An antibody Fv against guanylate kinase from Bradymonadales

The surface covered by this binder was a patchwork of helix, loop and strand, with acidic and basic side chains lying close to exposed hydrophobic ones. It belonged to guanylate kinase from Bradymonadales, possibly a single domain of that protein, and the binder was an antibody Fv. All structures and changes in binding described here were computational predictions, unconfirmed by measurement.

Target sequence: MAVKSVKDTMKKGVLFIVCGPSGVGKTTLAQHLLESCDRLTPSVSYTTRAPRKGEVDGVDYHFVDEDAFVEMRDRDQFAEWARVHGNFYGTPVAGILQAWKDDRDVLFDIDYQGASQLQERFPEDARSVLVIPPSIQVLEKRLRGRATDADAVIAQRLDAARHELAQFELYDYIIENDDFDVALQRLTAIYQACTQQMPLFRNRMMELLGE

Starting Fv: VH: EVQLQQSGPELVQPGASVKISCKTSGYTETSYAYHWVKQSHGKSLEWIGGISTYTDKASYKQSFKDKATLTVDKSSSTAYMELNSLTSEDSAVYYCATRAFKYWGQGTLVTVSA VL: DILLTQSPAILSVSPGERVSFSCRASQSIDLYLHWFQQRINGSPRLLIEYADQLVSGIPSRFSGSGSGTDFTLTINSVESEDIADYYCQQFHVFLVTFGSGTKLEIK

Residues are numbered sequentially along each chain, not by an antibody scheme. At the start, the heavy chain met target V70, R73 and D74 on a helix, D76 in a loop, and the strand residues R83 and F88. The light chain covered target Q77, a helical patch around V93 and L97, and the basic residues K101 and R121. Each candidate was made from the reference, meaning the best design up to that point.

Candidate 1. As a result of heavy-chain A33Y, affinity was predicted to fall. The alanine in CDR-H1 had rested against target D74, and the tyrosine did the same without forming a new hydrogen bond. The large ring may have been awkward beside a carboxylate, although the contacts alone did not explain the loss. The starting design remained the reference.

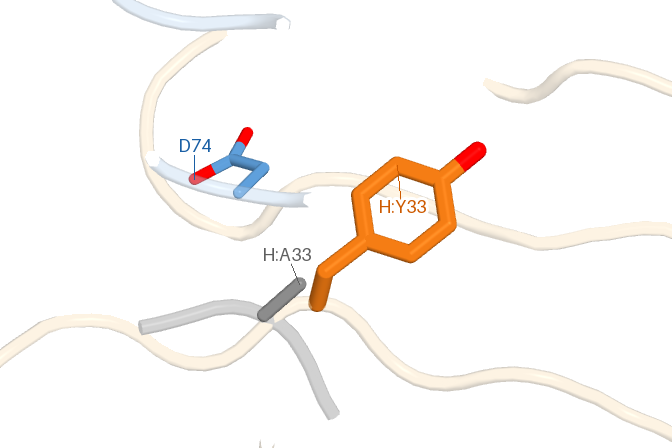
Heavy-chain A33Y beside target D74, with the old side chain in gray, the new one in orange and the target in blue. Only one of the repeated predictions is pictured each time, with dashes for its possible hydrogen bonds; the text follows the consensus of the predictions, so the two can differ.

Candidate 2. Heavy-chain S52H with light-chain Q53L was computed to bind less well than the reference. The serine in CDR-H2 had hydrogen-bonded to target D74, and the glutamine in CDR-L2 had lain against target L97. Leucine would seem a natural neighbor for L97, whereas histidine needs much more room than serine. The complex could not be modelled reliably, however, so neither substitution could be singled out, and both were dropped.

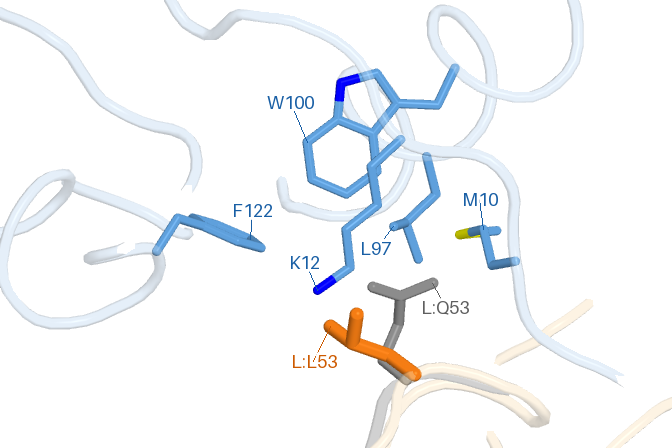
Light-chain Q53L with target M10, K12, L97, W100 and F122.

Candidate 3. Heavy-chain R99S with light-chain D52N gave a predicted binding far looser than that of the reference. The arginine in CDR-H3 had only grazed target D76, while the aspartate in CDR-L2 had touched target M10 and formed a salt bridge with K101. Both substitutions removed a charge that complemented a nearby target residue. That may have been the cost, but no dependable pose emerged to test the idea, and neither was kept.

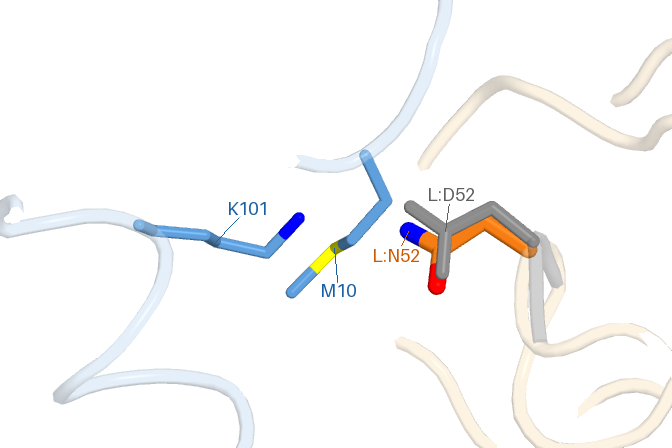
Light-chain D52N, laid onto the earlier design's pose, with target M10 and K101.

Candidate 4. The predicted effect of heavy-chain S52T on binding was strongly unfavorable. Threonine retained the hydroxyl with which serine had bonded to target D74, yet the Fv could no longer be placed with confidence. Because this substitution came alone, the loss could be assigned to it. A plausible inference was that a methyl branch so near the backbone crowded the site or misdirected the hydroxyl. The serine stayed.

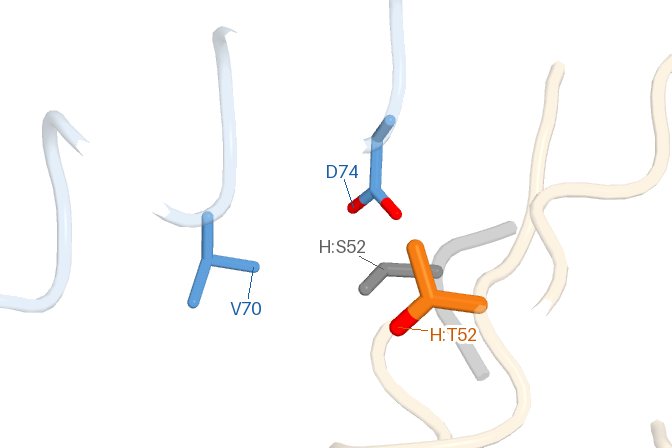
Heavy-chain S52T, laid onto the earlier design's pose, with target V70 and D74.

Candidate 5. With heavy-chain T55D and light-chain F94N, the binder was expected to rank above the reference. The threonine in CDR-H2 had merely brushed target V70, whereas the aspartate formed a salt bridge with R73. In CDR-L3, a phenylalanine at the edge of target R75 gave way to an asparagine with a backbone hydrogen bond to that residue.

The pose also shifted. Heavy-chain H35 gained a hydrogen bond to target D76, heavy-chain K57 met V70, and heavy-chain R99 paired with E120. In exchange, heavy-chain A33 and S52 lost their hold on target D74, and light-chain L31 left K101. Polar side chains seemed to suit this charged stretch, though the credit could not be divided. Both substitutions entered the new reference.

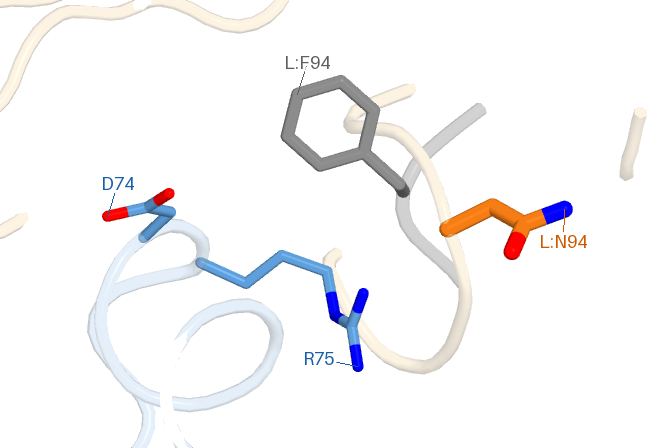
Light-chain F94N with target D74 and R75.

Candidate 6. Heavy-chain D55Q with light-chain Y32F was predicted to lower affinity. The neutral glutamine gave up the salt bridge to target R73, instead hydrogen-bonding to D67 and leaning on V70. In CDR-L1, phenylalanine kept the tyrosine's contacts with target Q77 and A94. The pose moved again, restoring some starting contacts with target D74 but separating heavy-chain H35 from D76, Y54 from W81 and K57 from V70. The lost charge pair was a likely contributor, although the missing tyrosine hydroxyl could not be excluded. The reference stood.

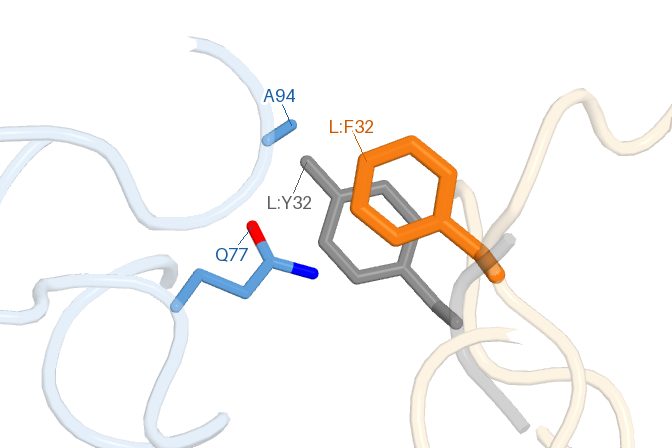
Light-chain Y32F with target Q77 and A94.

Candidate 7. As a result of heavy-chain Y54D and A100G, the modelled affinity declined. The CDR-H2 tyrosine had nestled against target W81 and F88. Aspartate still touched W81 and hydrogen-bonded to it, but no longer reached F88. In CDR-H3, glycine exchanged the alanine's packing against target D76 for a backbone hydrogen bond. Some contacts appeared elsewhere, while others vanished, including the salt bridge from heavy-chain R99 to target E120. The new hydrogen bonds apparently did not repay the lost packing and charge pairing, and the pair was set aside.

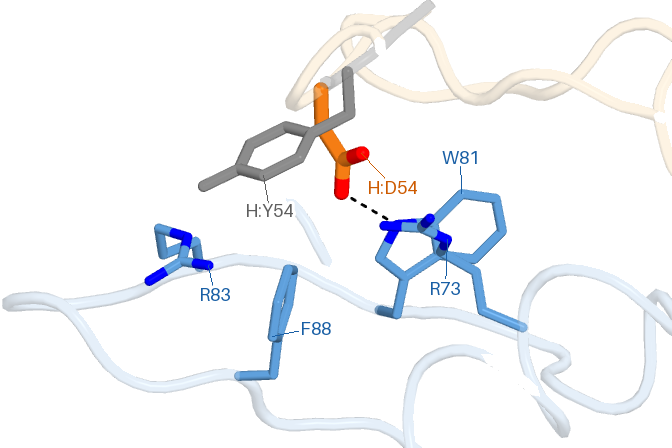
Heavy-chain Y54D with target R73, W81, R83 and F88.

Candidate 8. Heavy-chain S31R with light-chain F91Y was computed to be detrimental to binding. In CDR-H1, arginine kept the serine's contact with target W81 and added a hydrogen bond to Q117 and a salt bridge to E120. In CDR-L3, however, the phenylalanine had pressed against target Q77 and made a backbone hydrogen bond to it, while the tyrosine only skimmed R75 and Q77. Loosening the grip on Q77 may have outweighed the arginine's attractive new contacts. Neither substitution was carried forward.

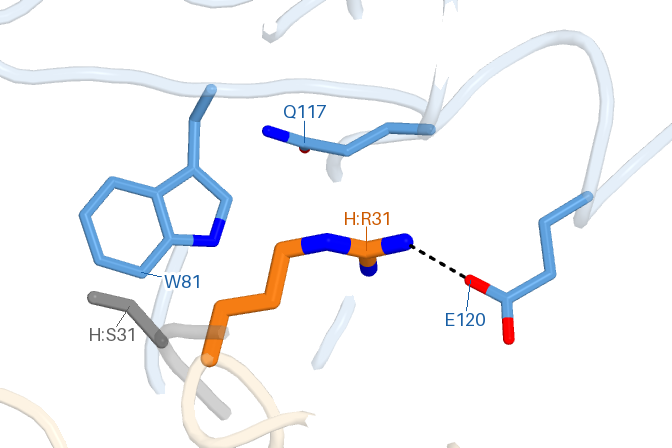
Heavy-chain S31R with target W81, Q117 and E120.

Candidate 9. Heavy-chain S52D with light-chain E49Y was predicted to bind far more loosely than the reference. The serine had been in only faint contact with target R73 and D74, and aspartate would have brought a negative charge close to the latter. The glutamate, a framework residue, had formed a salt bridge with target R121 that tyrosine could not reproduce. Either change could have hurt, and without a trustworthy pose both explanations remained inferences. The reference was unchanged.

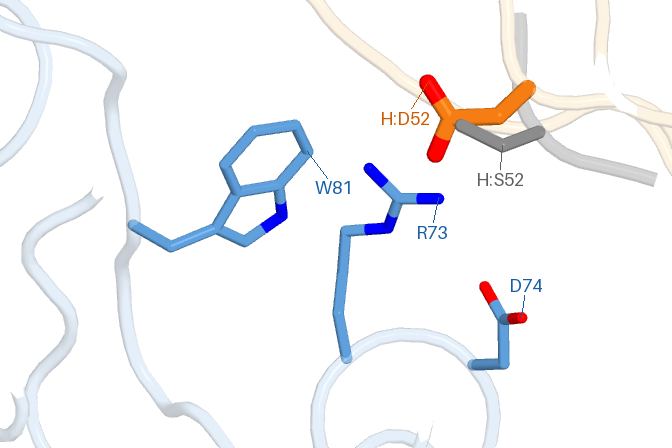
Heavy-chain S52D with target R73, D74 and W81.

Candidate 10. The computed effect of heavy-chain Y27N with light-chain N94W was strongly unfavorable. The CDR-H1 tyrosine had scarcely reached target E120, and its replacement made no lasting contact. Tryptophan lost the asparagine's backbone hydrogen bond to target R75 and only brushed E71 and R75. These modest changes did not readily account for so large a drop. The bulky indole may have fitted poorly, or the tyrosine may have supported its own loop. Both substitutions were discarded.

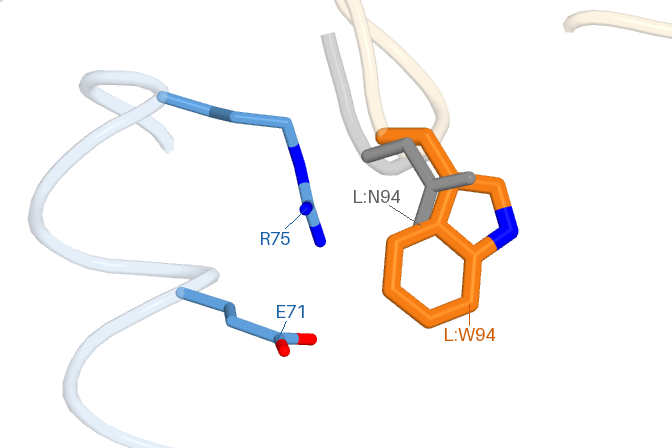
Light-chain N94W with target E71 and R75.

Candidate 11. With heavy-chain Y54R and light-chain D52E, the binder was expected to rank far below the reference, and its position on the target became uncertain. Arginine removed the ring that had lain against target W81 and F88 and introduced a positive charge near R73 and R83. The light-chain aspartate, lengthened to glutamate, had only grazed target M10 in this reference. Together with candidate 7, this suggested a preference for an aromatic at heavy-chain 54, though neither candidate tested that position alone. The pair was not kept.

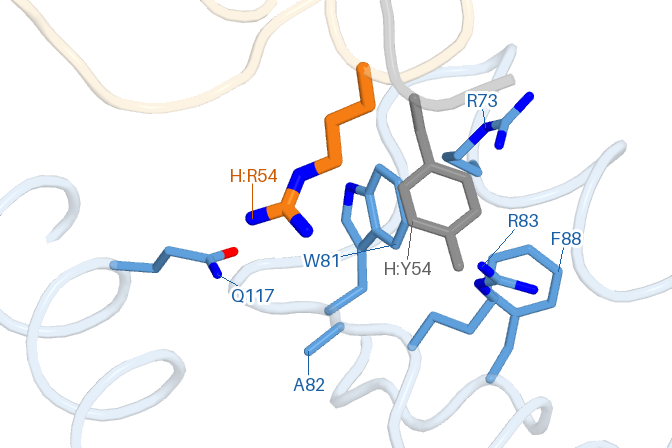
Heavy-chain Y54R with target R73, W81, A82, R83, F88 and Q117.

Candidate 12. Heavy-chain S52N was predicted to enhance affinity. Where serine had hardly reached target R73 and D74, asparagine lay against R73 and hydrogen-bonded to D74. As a lone substitution, it earned the credit. Its neutral amide probably supplied the needed reach without the bulk of histidine, the near-backbone branch of threonine or the charge of aspartate, although the first two had been tried in the starting design. This became the reference.

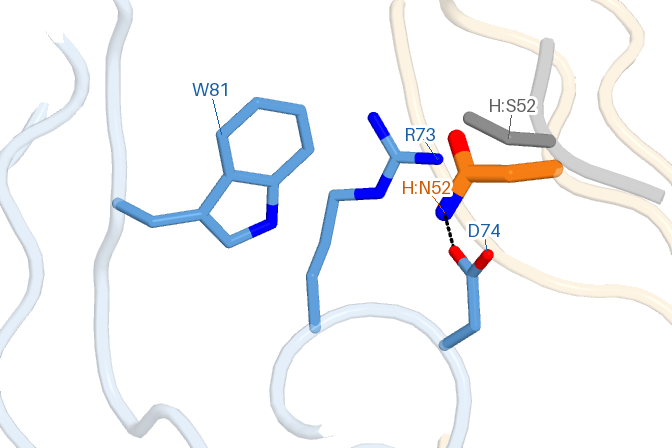
Heavy-chain S52N with target R73, D74 and W81.

Candidate 13. As a result of light-chain V93T and N94E, predicted affinity was neither appreciably gained nor lost. Both CDR-L3 residues had sat at the fringe of target R75, the asparagine no longer making its hydrogen bond in this reference. Threonine stayed just as peripheral, and glutamate found no stable partner despite the nearby arginine. This edge of the interface seemed tolerant of these polar replacements, and the reference was retained.

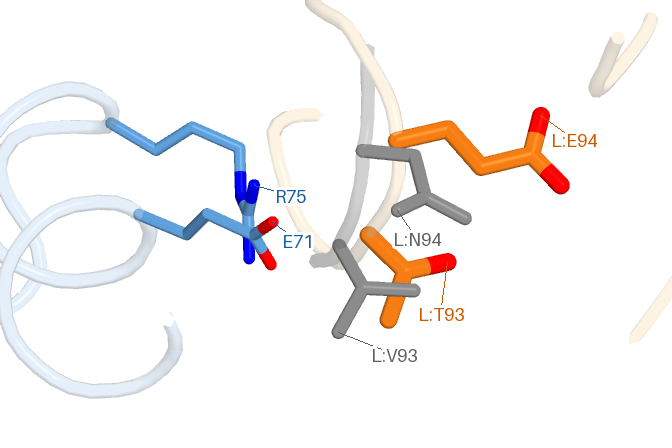
Light-chain V93T and N94E with target E71 and R75.

Candidate 14. Heavy-chain N52S with light-chain V93T was computed to weaken binding. The return to serine removed the packing against target R73 and the hydrogen bond to D74, while threonine again only skimmed R75. Heavy-chain K57 gained a salt bridge to target D67 and light-chain N94 engaged E71, but contacts with W81, D76 and Q77 were lost. In light of candidates 12 and 13, the missing asparagine was the likelier cause. Neither substitution was adopted.

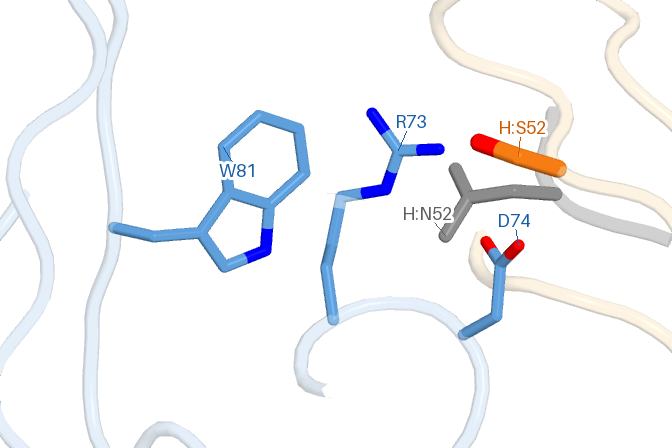
Heavy-chain N52S with target R73, D74 and W81.

Candidate 15. Heavy-chain K57H with light-chain L95Y was predicted to bind more tightly than the reference. The CDR-H2 lysine had hovered near target D67, V70 and R73, whereas histidine settled against V70 and hydrogen-bonded to D74. Its compact ring plausibly suited adjoining hydrophobic and acidic residues. In CDR-L3, leucine had made no persistent contact, and tyrosine just reached target R75. Light-chain D52 also regained its salt bridge to target K101, and light-chain F91 added a backbone hydrogen bond to R75. The two substitutions were not separated, and both were kept.

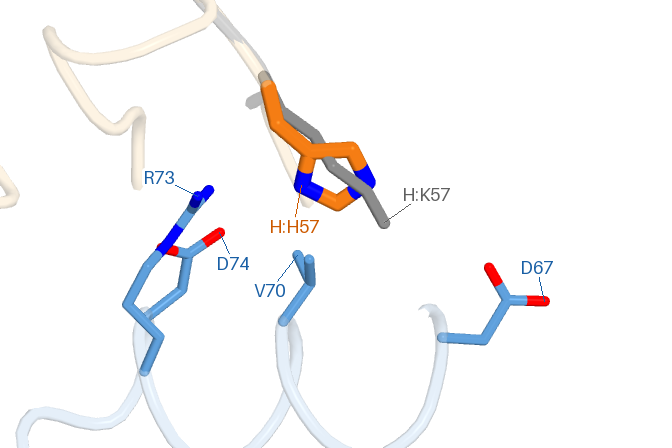
Heavy-chain K57H with target D67, V70, R73 and D74.

Candidate 15 was the best design overall, carrying heavy-chain S52N, T55D and K57H and light-chain F94N and L95Y. It was predicted to bind far better than the starting Fv, with a confidently modelled interface.

Final Fv: VH: EVQLQQSGPELVQPGASVKISCKTSGYTETSYAYHWVKQSHGKSLEWIGGINTYDDHASYKQSFKDKATLTVDKSSSTAYMELNSLTSEDSAVYYCATRAFKYWGQGTLVTVSA VL: DILLTQSPAILSVSPGERVSFSCRASQSIDLYLHWFQQRINGSPRLLIEYADQLVSGIPSRFSGSGSGTDFTLTINSVESEDIADYYCQQFHVNYVTFGSGTKLEIK

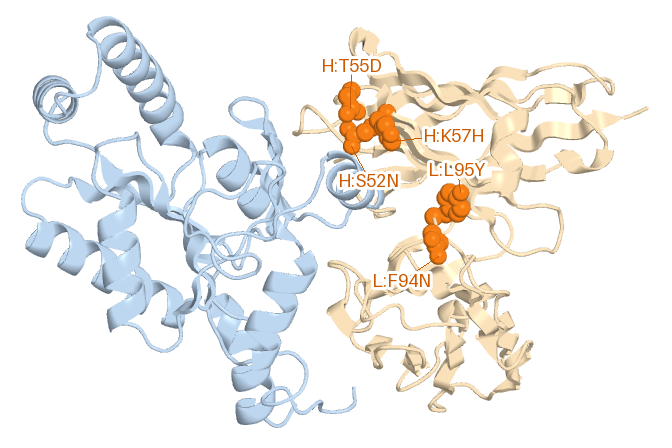
The whole final complex, with the target in pale blue, the binder in pale orange and the side chains that differ from the start as orange spheres.

The predictions favored a CDR-H2 matched closely to the target helix bearing V70, R73 and D74: a neutral amide at heavy-chain 52, an acid at 55 to pair with R73, and histidine at 57. An aromatic at heavy-chain 54 covered target W81, R83 and F88. The loop at target D76 and Q77 was held by heavy-chain H35 and A100 and light-chain Y32, F91 and H92, partly through backbone hydrogen bonds, while light-chain Y50 and Q53 covered the patch around target L97. Complementary charges completed the interface, with heavy-chain R99 facing target E120, light-chain E49 facing R121, and light-chain D52 facing K101.

The clearest things to avoid, according to the predictions, were tyrosine at heavy-chain 33 and threonine at heavy-chain 52, each tested alone. Paired substitutions also argued, less directly, against removing the complementary charges, putting a charge at heavy-chain 52 or 54, placing tryptophan at light-chain 94, or giving up the grip on target Q77 for new contacts elsewhere.